# Interface substitutions in a minibinder against LppJ

The target was the lipoprotein LppJ from Mycobacterium.

Target sequence: MSNPISPQRARAQVLDAARGIVSTLHAHVTEATFSYESCDDQGAPPFRGVAKVAFWLPGVPHHHPADAHAVIEALVAGGWSTDSDFKSHAPTLRKDNVNVILTVAPSPPVGVELNSHARVDVNGECRDSSDHRTDGAIVPVDISSEFRQP

Starting minibinder: GYVITRYLDEDELEDLFDRLERRLVLVDESPYYYYNDGYGYYYRYVFVDDRTRDYIVLRVYEDDDGDDDIYRVRILAASPSLLPLV

Predicted structure:
């Protein structure tokens, strides 16, 4: 493990990255949560911060899916790389050792609106040596108030 | 916390989810996607008992090298009261 960071810095790492994504996309956040996740198969330290942020994109109707390629291009223009160590069926990106998984909602049934256009799962570095099994901080908490409302 | 490993087929995995969902609330999951964290690709689920706030973290691994019909399941239970469910 690289030099440890505090739980507060692990949280700040992913919130700052998430705010950067929201700013780059001009996104309208609908819901955001934060939790710590063990990087170890047995649930032990080290932990990473994880922010999950769902949002609407400006100029896209709520009954219409967003264009994943356009979102990826915007994030790449904002300094994100598609060279991520994470492997997912969804697009993944990396910046400053923060790894993001982008989930874009599929086309909804006719007459049905989406709940959001997309979600980003923002995963920090595995550098928090605190044992979050004992403080329960692995249960997600609502951090929607941390994000600017459009 | 308590860590348990199970090797389950699809039916056994479905039975596990049924038991968990009858008593606990699913509060977090990995929708449709896998993470590789050096231990293989997995789905992650967090279930919470809304009365006690005890939790279970479930990792369902899909191993590329193994039998597709058998899942390795890592279960972290916050308290012994949750062990009968797993």
């Amino acid at each position: 493990m690289s030099n440890p960071i505090s739980p507060q810095r692990a949280r700040a790492q992913v919130l700052d990255a998430a705010r950067g994504i929201v700013s780059t996309l001009h996104a309208h956040v609908t819901e955001a949560t934060f939790s710590y996740e063990s990087c170890d198969d047995q649930g032990a330290p080290p932990f990473r911060g994880v922010a999950k942020v769902a949002f609407w994109l400006p100029g896209v109707p709520h009954h219409h899916p967003a264009d994943a390629h356009a979102v990826i291009e915007a994030l790449v223009a904002g300094g994100w790389s598609t060279d991520s160590d994470f492997k997912s069926h969804a697009p993944t990106l990396r910046k400053d050792n923060v790894n993001v998984i982008l989930t874009v909602a599929p086309s909804p049934p006719v007459g049905v609106e989406l709940n959001s256009h997309a979600r980003v799962d923002v995963n920090g570095e595995c550098r928090d040596s605190s044992d979050h099994r004992t403080d329960g901080a692995i249960v997600p908490v609502d951090i929607s108030s941390e994000f600017r409302q459009p | 916390g308590y860590v348990i490993t199970r090797y389950l087929d699809e039916d056994e995995l479905e039975d596990l989810f049924d038991r968990l969902e009858r008593r606990l609330v699913l509060v977090d999951e990995s929708p449709y996607y896998y993470y590789n964290d050096g231990y293989g690709y997995y789905y992650r689920y967090v279930f919470v008992d809304d009365r006690t706030r005890d939790y279970i973290v479930l990792r369902v691994y899909e191993d590329d090298d193994g039998d597709d019909d058998i899942y390795r399941v890592r279960i972290l239970a916050a308290s012994p009261s949750l062990l009968p469910l797993v």

All structures and outcomes below were computed, and none was tested experimentally.

## The binder loop and its neighboring strands

The first design made the swap Y33R in a binder loop, where tyrosine had rested against target H89. Per the model, it probably raised affinity, and the design became the incumbent. Arginine formed a salt bridge with target E37, hydrogen-bonded to N123 and lay against F86 and I101. Its long stem and charged tip apparently suited a hydrophobic patch bordered by an acid.

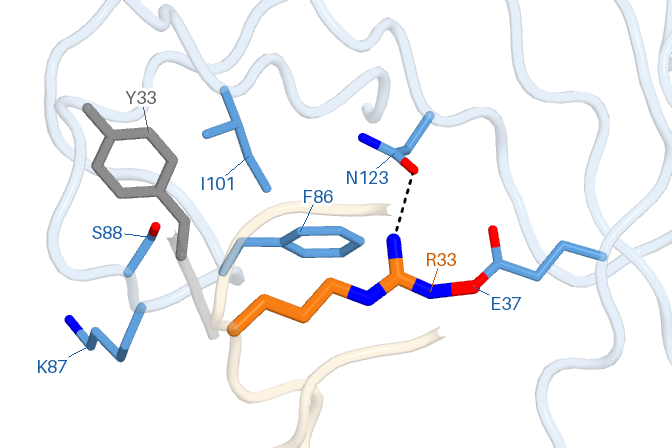
Y33R, with the old side chain in gray, the new in orange, and target residues including E37, F86 and I101 in blue. These views use one predicted model apiece and draw its polar contacts as dashes; the description keeps to bonds found in a majority of the models.

The next design combined R33M, Y43A and R74L. Binder R33 and R74 had paired with target E37 and D41, respectively, while Y43 had no stable contact. The swaps were predicted to disfavor complex formation. M33 still touched target F86 and I101, and L74 met Q42, but both salt bridges disappeared, a plausible cause of the decline.

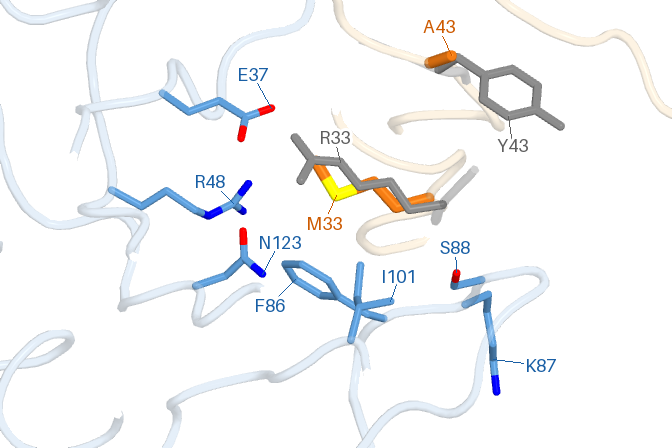
R33M and Y43A, with target E37, F86 and I101.

V3I, D37N and R44L altered residues that had touched target Q42, grazed C39 and paired with E37, respectively. The computed verdict was strong destabilization of binding. Binder I3 and N37 held no contacts, and L44 reached target E37 without complementing its charge. That lost pairing may have mattered, although it was not isolated.

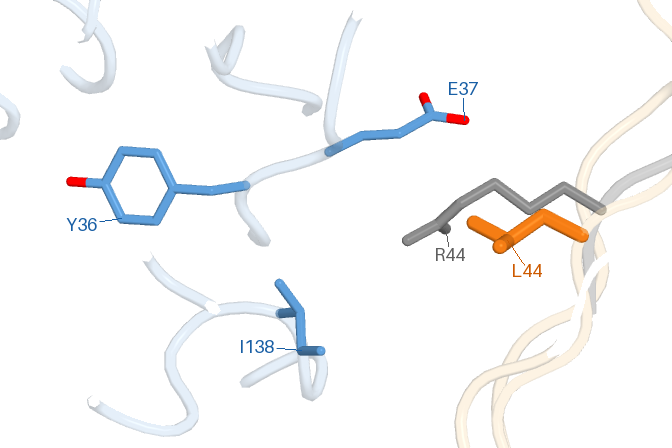
R44L, with target Y36, E37 and I138.

D28E lengthened a second-strand residue that had paired with target K52 and touched P140. With it in place, the modelled binder plausibly bound worse. Glutamate kept both partners, so the local contacts offered no clear explanation, although packing against target C126 and R133 lapsed elsewhere.

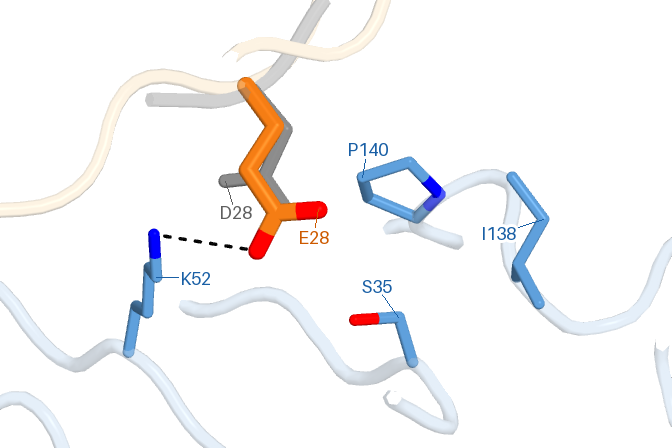
D28E, with target K52 and P140.

## Around target H89, I101 and P140

P31W, Y35A and V46I came together. Binder P31 had sat against target I101 and D121, Y35 against F86 and C126, and V46 marginally against I138. When these swaps were made, predicted binding fell sharply. W31 met target H89 instead, A35 lost contact, and I46 reached P140. Backbone hydrogen bonds from the binder to target R119 and S88 also vanished, suggesting a displaced loop.

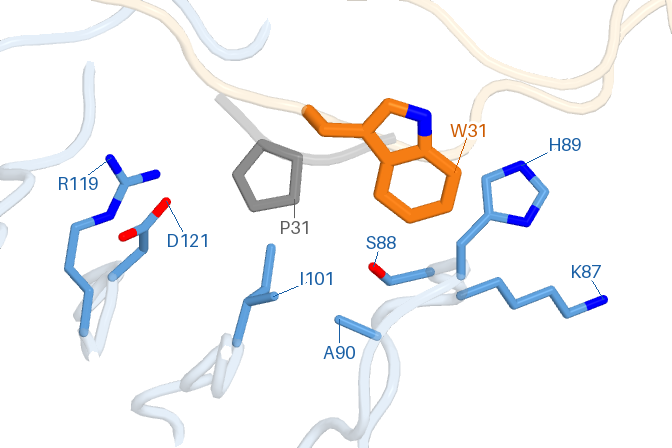
P31W, with target H89, I101 and D121.

T5V, Y32D and Y39D were examined next. Binder T5 had no stable contact, Y32 touched target H89 and bonded through its backbone to S88, and Y39 leaned on target D41. Modelled binding was enhanced, and all three swaps joined Y33R in the incumbent. D32 kept the backbone bond and added hydrogen bonds to target S88 and to both the side chain and backbone of H89. Since V5 and D39 made no stable contact, this compact carboxylate was the likeliest contributor.

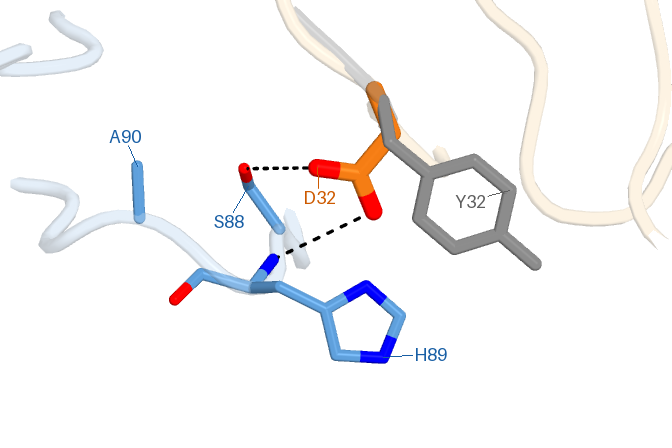
Y32D, with target S88, H89 and A90.

P31S replaced the loop proline lying against target I101 and D121. According to the model, it probably lowered affinity. Serine retained target I101 and hydrogen-bonded to T103 but lost D121. The new bond perhaps could not repay the packing and rigidity of the ring.

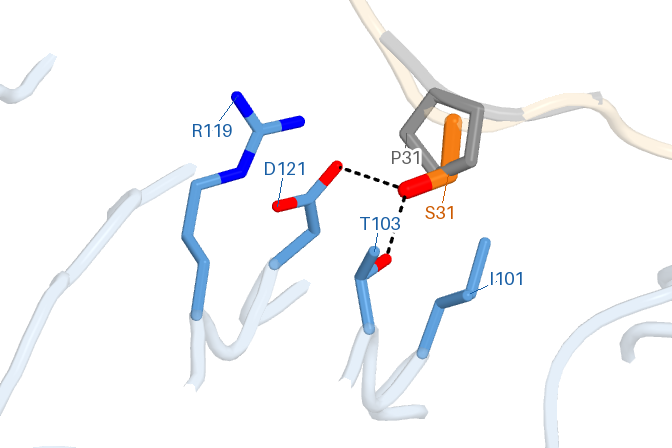
P31S, with target I101, T103 and D121.

V27L enlarged a second-strand residue touching target P140. In the prediction, it likely disfavored complex formation. Leucine still met P140, but among other shifts the backbone of binder E29 lost its bond to target K52. Valine, which favors strands, may have held this segment in better alignment.

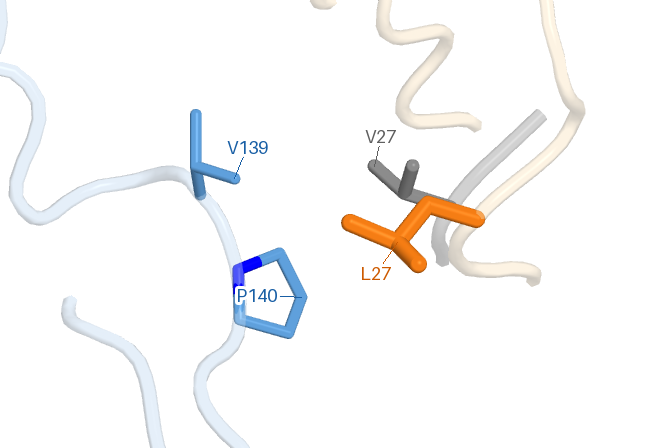
V27L, with target V139 and P140.

D32N, Y34R and Y41L changed the aspartate bonded to target S88 and H89, a tyrosine against K87, and another spanning K87 to H89. The model judged them strongly destabilizing for binding. N32 lost the aspartate's side-chain hydrogen bonds, R34 kept only its backbone bond to target K87, and L41 touched K87 alone. Each loss could have loosened the hold on this target loop.

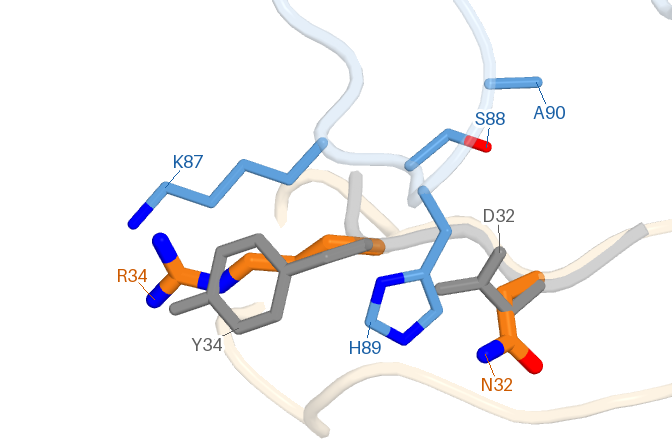
D32N and Y34R, with target K87, S88 and H89.

Another design carried D28Y, D32P and E62S. Binder D28 had paired with target K52, D32 had bonded to S88 and H89, and E62 had grazed H89. With these swaps, the binder was expected to bind far worse. Y28 gained a hydrogen bond to target D121 but lost the salt bridge, and P32 touched only A90. Proline has neither a backbone NH nor a carboxylate, which probably contributed.

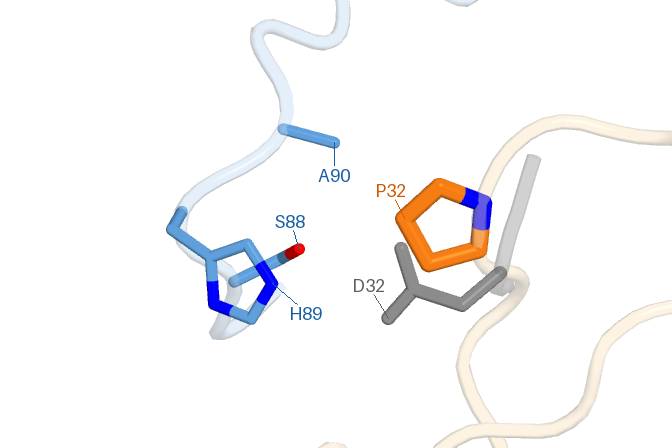
D32P, with target S88, H89 and A90.

## The binder sheet and adjoining loops

P31F, R44K and V48Y replaced the proline against target I101 and D121, the arginine paired with E37, and a valine on V139. On making them, computed binding dropped steeply. K44 preserved the salt bridge and Y48 the packing, whereas F31 moved to target R119. Binder D32 lost its hydrogen bonds to target H89, hinting that bulk at position 31 disturbed the loop.

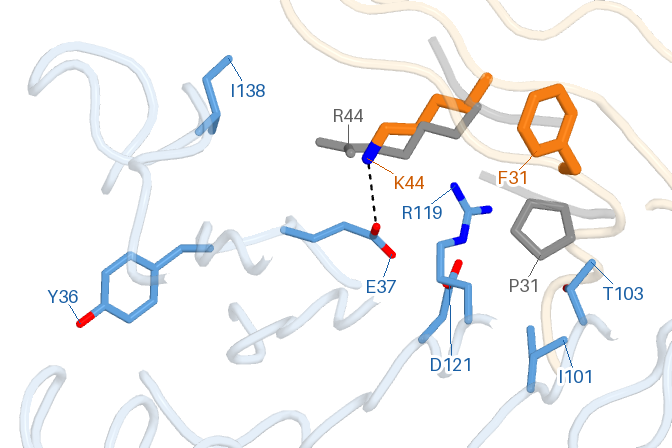
P31F and R44K, with target E37, I101 and R119.

A78L was examined at a loop position with no stable target contact. Predicted binding was essentially unaffected, and the incumbent was kept. Leucine merely brushed target R133, presumably burying too little surface to matter.

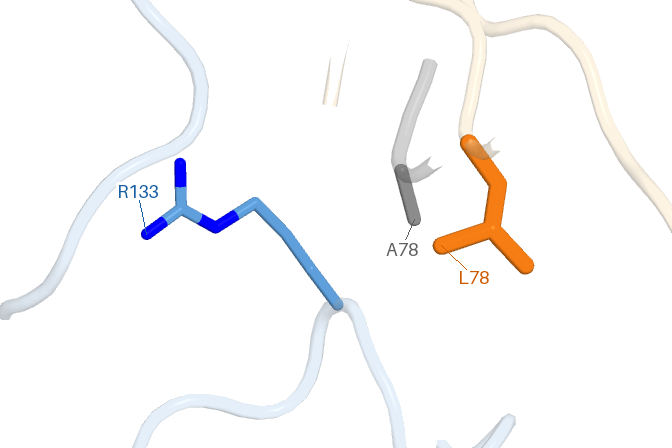
A78L, with target R133.

V3H, Y41N and R59Q altered residues lying against target Q42, K87 to H89, and D41, respectively. Per the model, they probably reduced affinity. H3 kept its contact, but N41 only skimmed target H89 and Q59 disengaged. The two shorter side chains seemingly lacked the necessary reach.

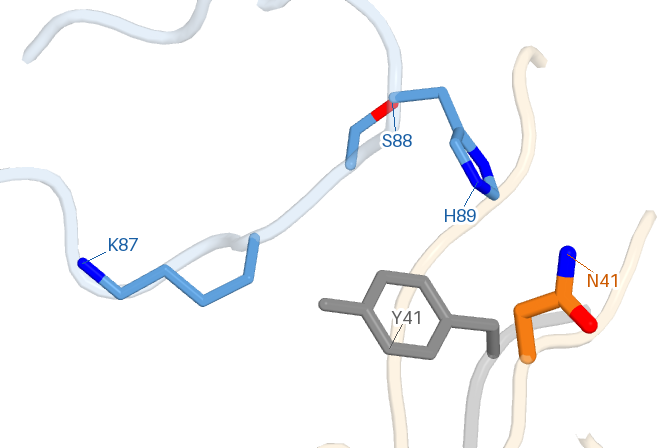
Y41N, with target K87, S88 and H89.

## The binder loop facing target F86 to A90

D28H, R33L and Y35L changed the partners of target K52 and E37, along with a tyrosine that by then had no stable contact. The predicted verdict was marked destabilization of binding. H28 still touched target P140, L33 retained F86 and I101, and L35 remained unengaged. Both salt bridges were gone, again suggesting that packing could not replace charge pairing.

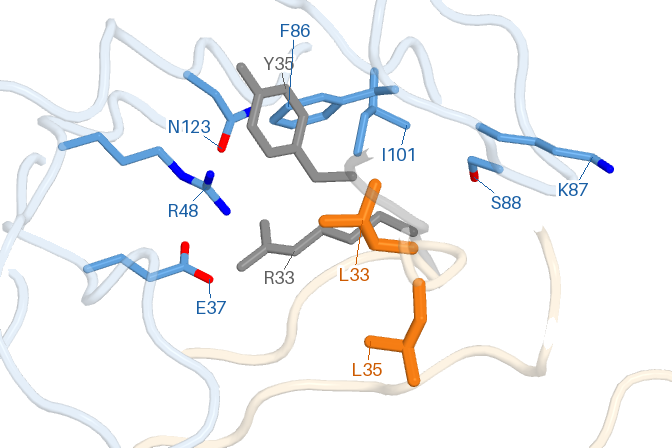
R33L and Y35L, with target E37, F86 and I101.

D32Y restored the original tyrosine in place of the aspartate bonded to target S88 and H89. With this reversion, the modelled binder plausibly bound far worse. Only the backbone bond to S88 and packing against H89 survived. This single swap isolated position 32 and supported the aspartate's hydrogen bonds as the source of the earlier gain.

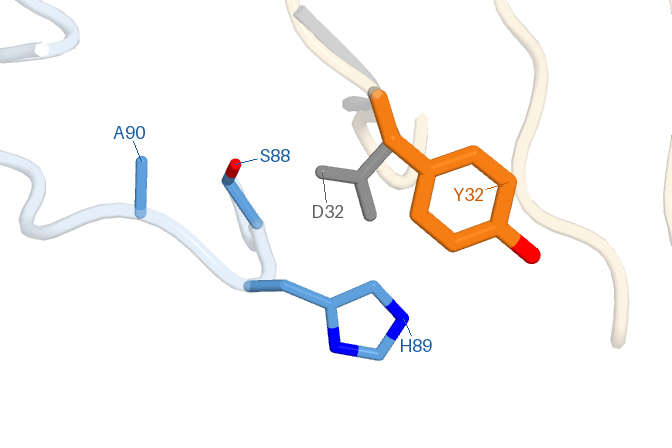
D32Y, with target S88, H89 and A90.

Y41L, R74N and L76N replaced residues that had covered target K87 to H89, engaged D41, and grazed Q42 and G43, respectively. When they were introduced, predicted binding went down. N74 kept a bond to the backbone of target D41 but no longer packed there, and N76 remained peripheral. L41 lost contact and binder D32 lost its bond to the backbone of target H89, so the tyrosine may have supported that network.

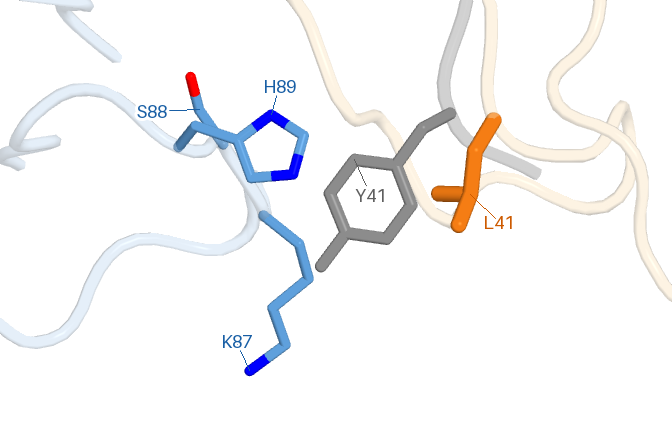
Y41L, with target K87, S88 and H89.

D32Q, Y35W and Y41E were examined together, changing two partners of target S88 and H89 and the unengaged binder Y35. Computed binding was greatly diminished. Q32 scarcely reached those partners, W35 made no stable contact, and E41 hydrogen-bonded to target H89 but left K87 and S88. The new bond apparently could not offset these losses.

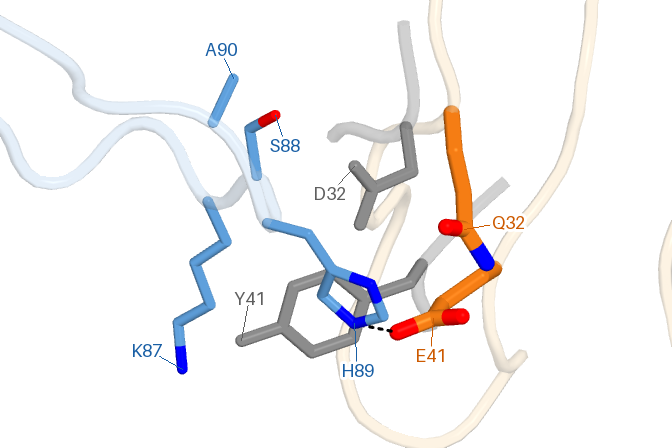
D32Q and Y41E, with target K87, S88 and H89.

## The interface as a whole

The best design carried T5V, Y32D, Y33R and Y39D. It was predicted to bind far better than the starting minibinder, with a confidently modelled interface.

Final sequence: GYVIVRYLDEDELEDLFDRLERRLVLVDESPDRYYNDGDGYYYRYVFVDDRTRDYIVLRVYEDDDGDDDIYRVRILAASPSLLPLV

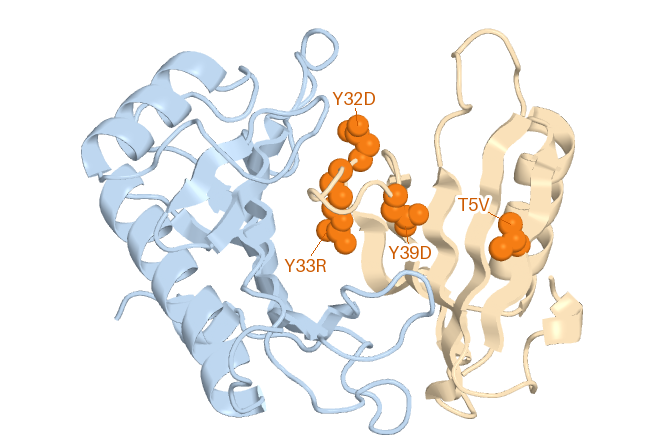
The final complex, with the target in pale blue, the binder in pale orange, and side chains that differ from the start as orange spheres.

The predictions favored a binder loop with aspartate at position 32, hydrogen-bonding to target S88 and H89, and arginine at 33, pairing with target E37 while covering F86 and I101. Single swaps also supported proline at 31 against target I101 and D121, the shorter acid at 28 beside K52, and valine at 27 on P140. Evidence from combined swaps, and thus less certain, favored tyrosine at binder position 41 over target K87 to H89, arginine at 44 facing E37, and arginines at 59 and 74 facing D41.

The predictions argued against designs that removed salt bridges, replaced binder D32 or Y41, put serine or a large aromatic at position 31, or lengthened the side chains at 27 and 28 even conservatively. Added hydrophobic bulk at position 78 brought no predicted benefit.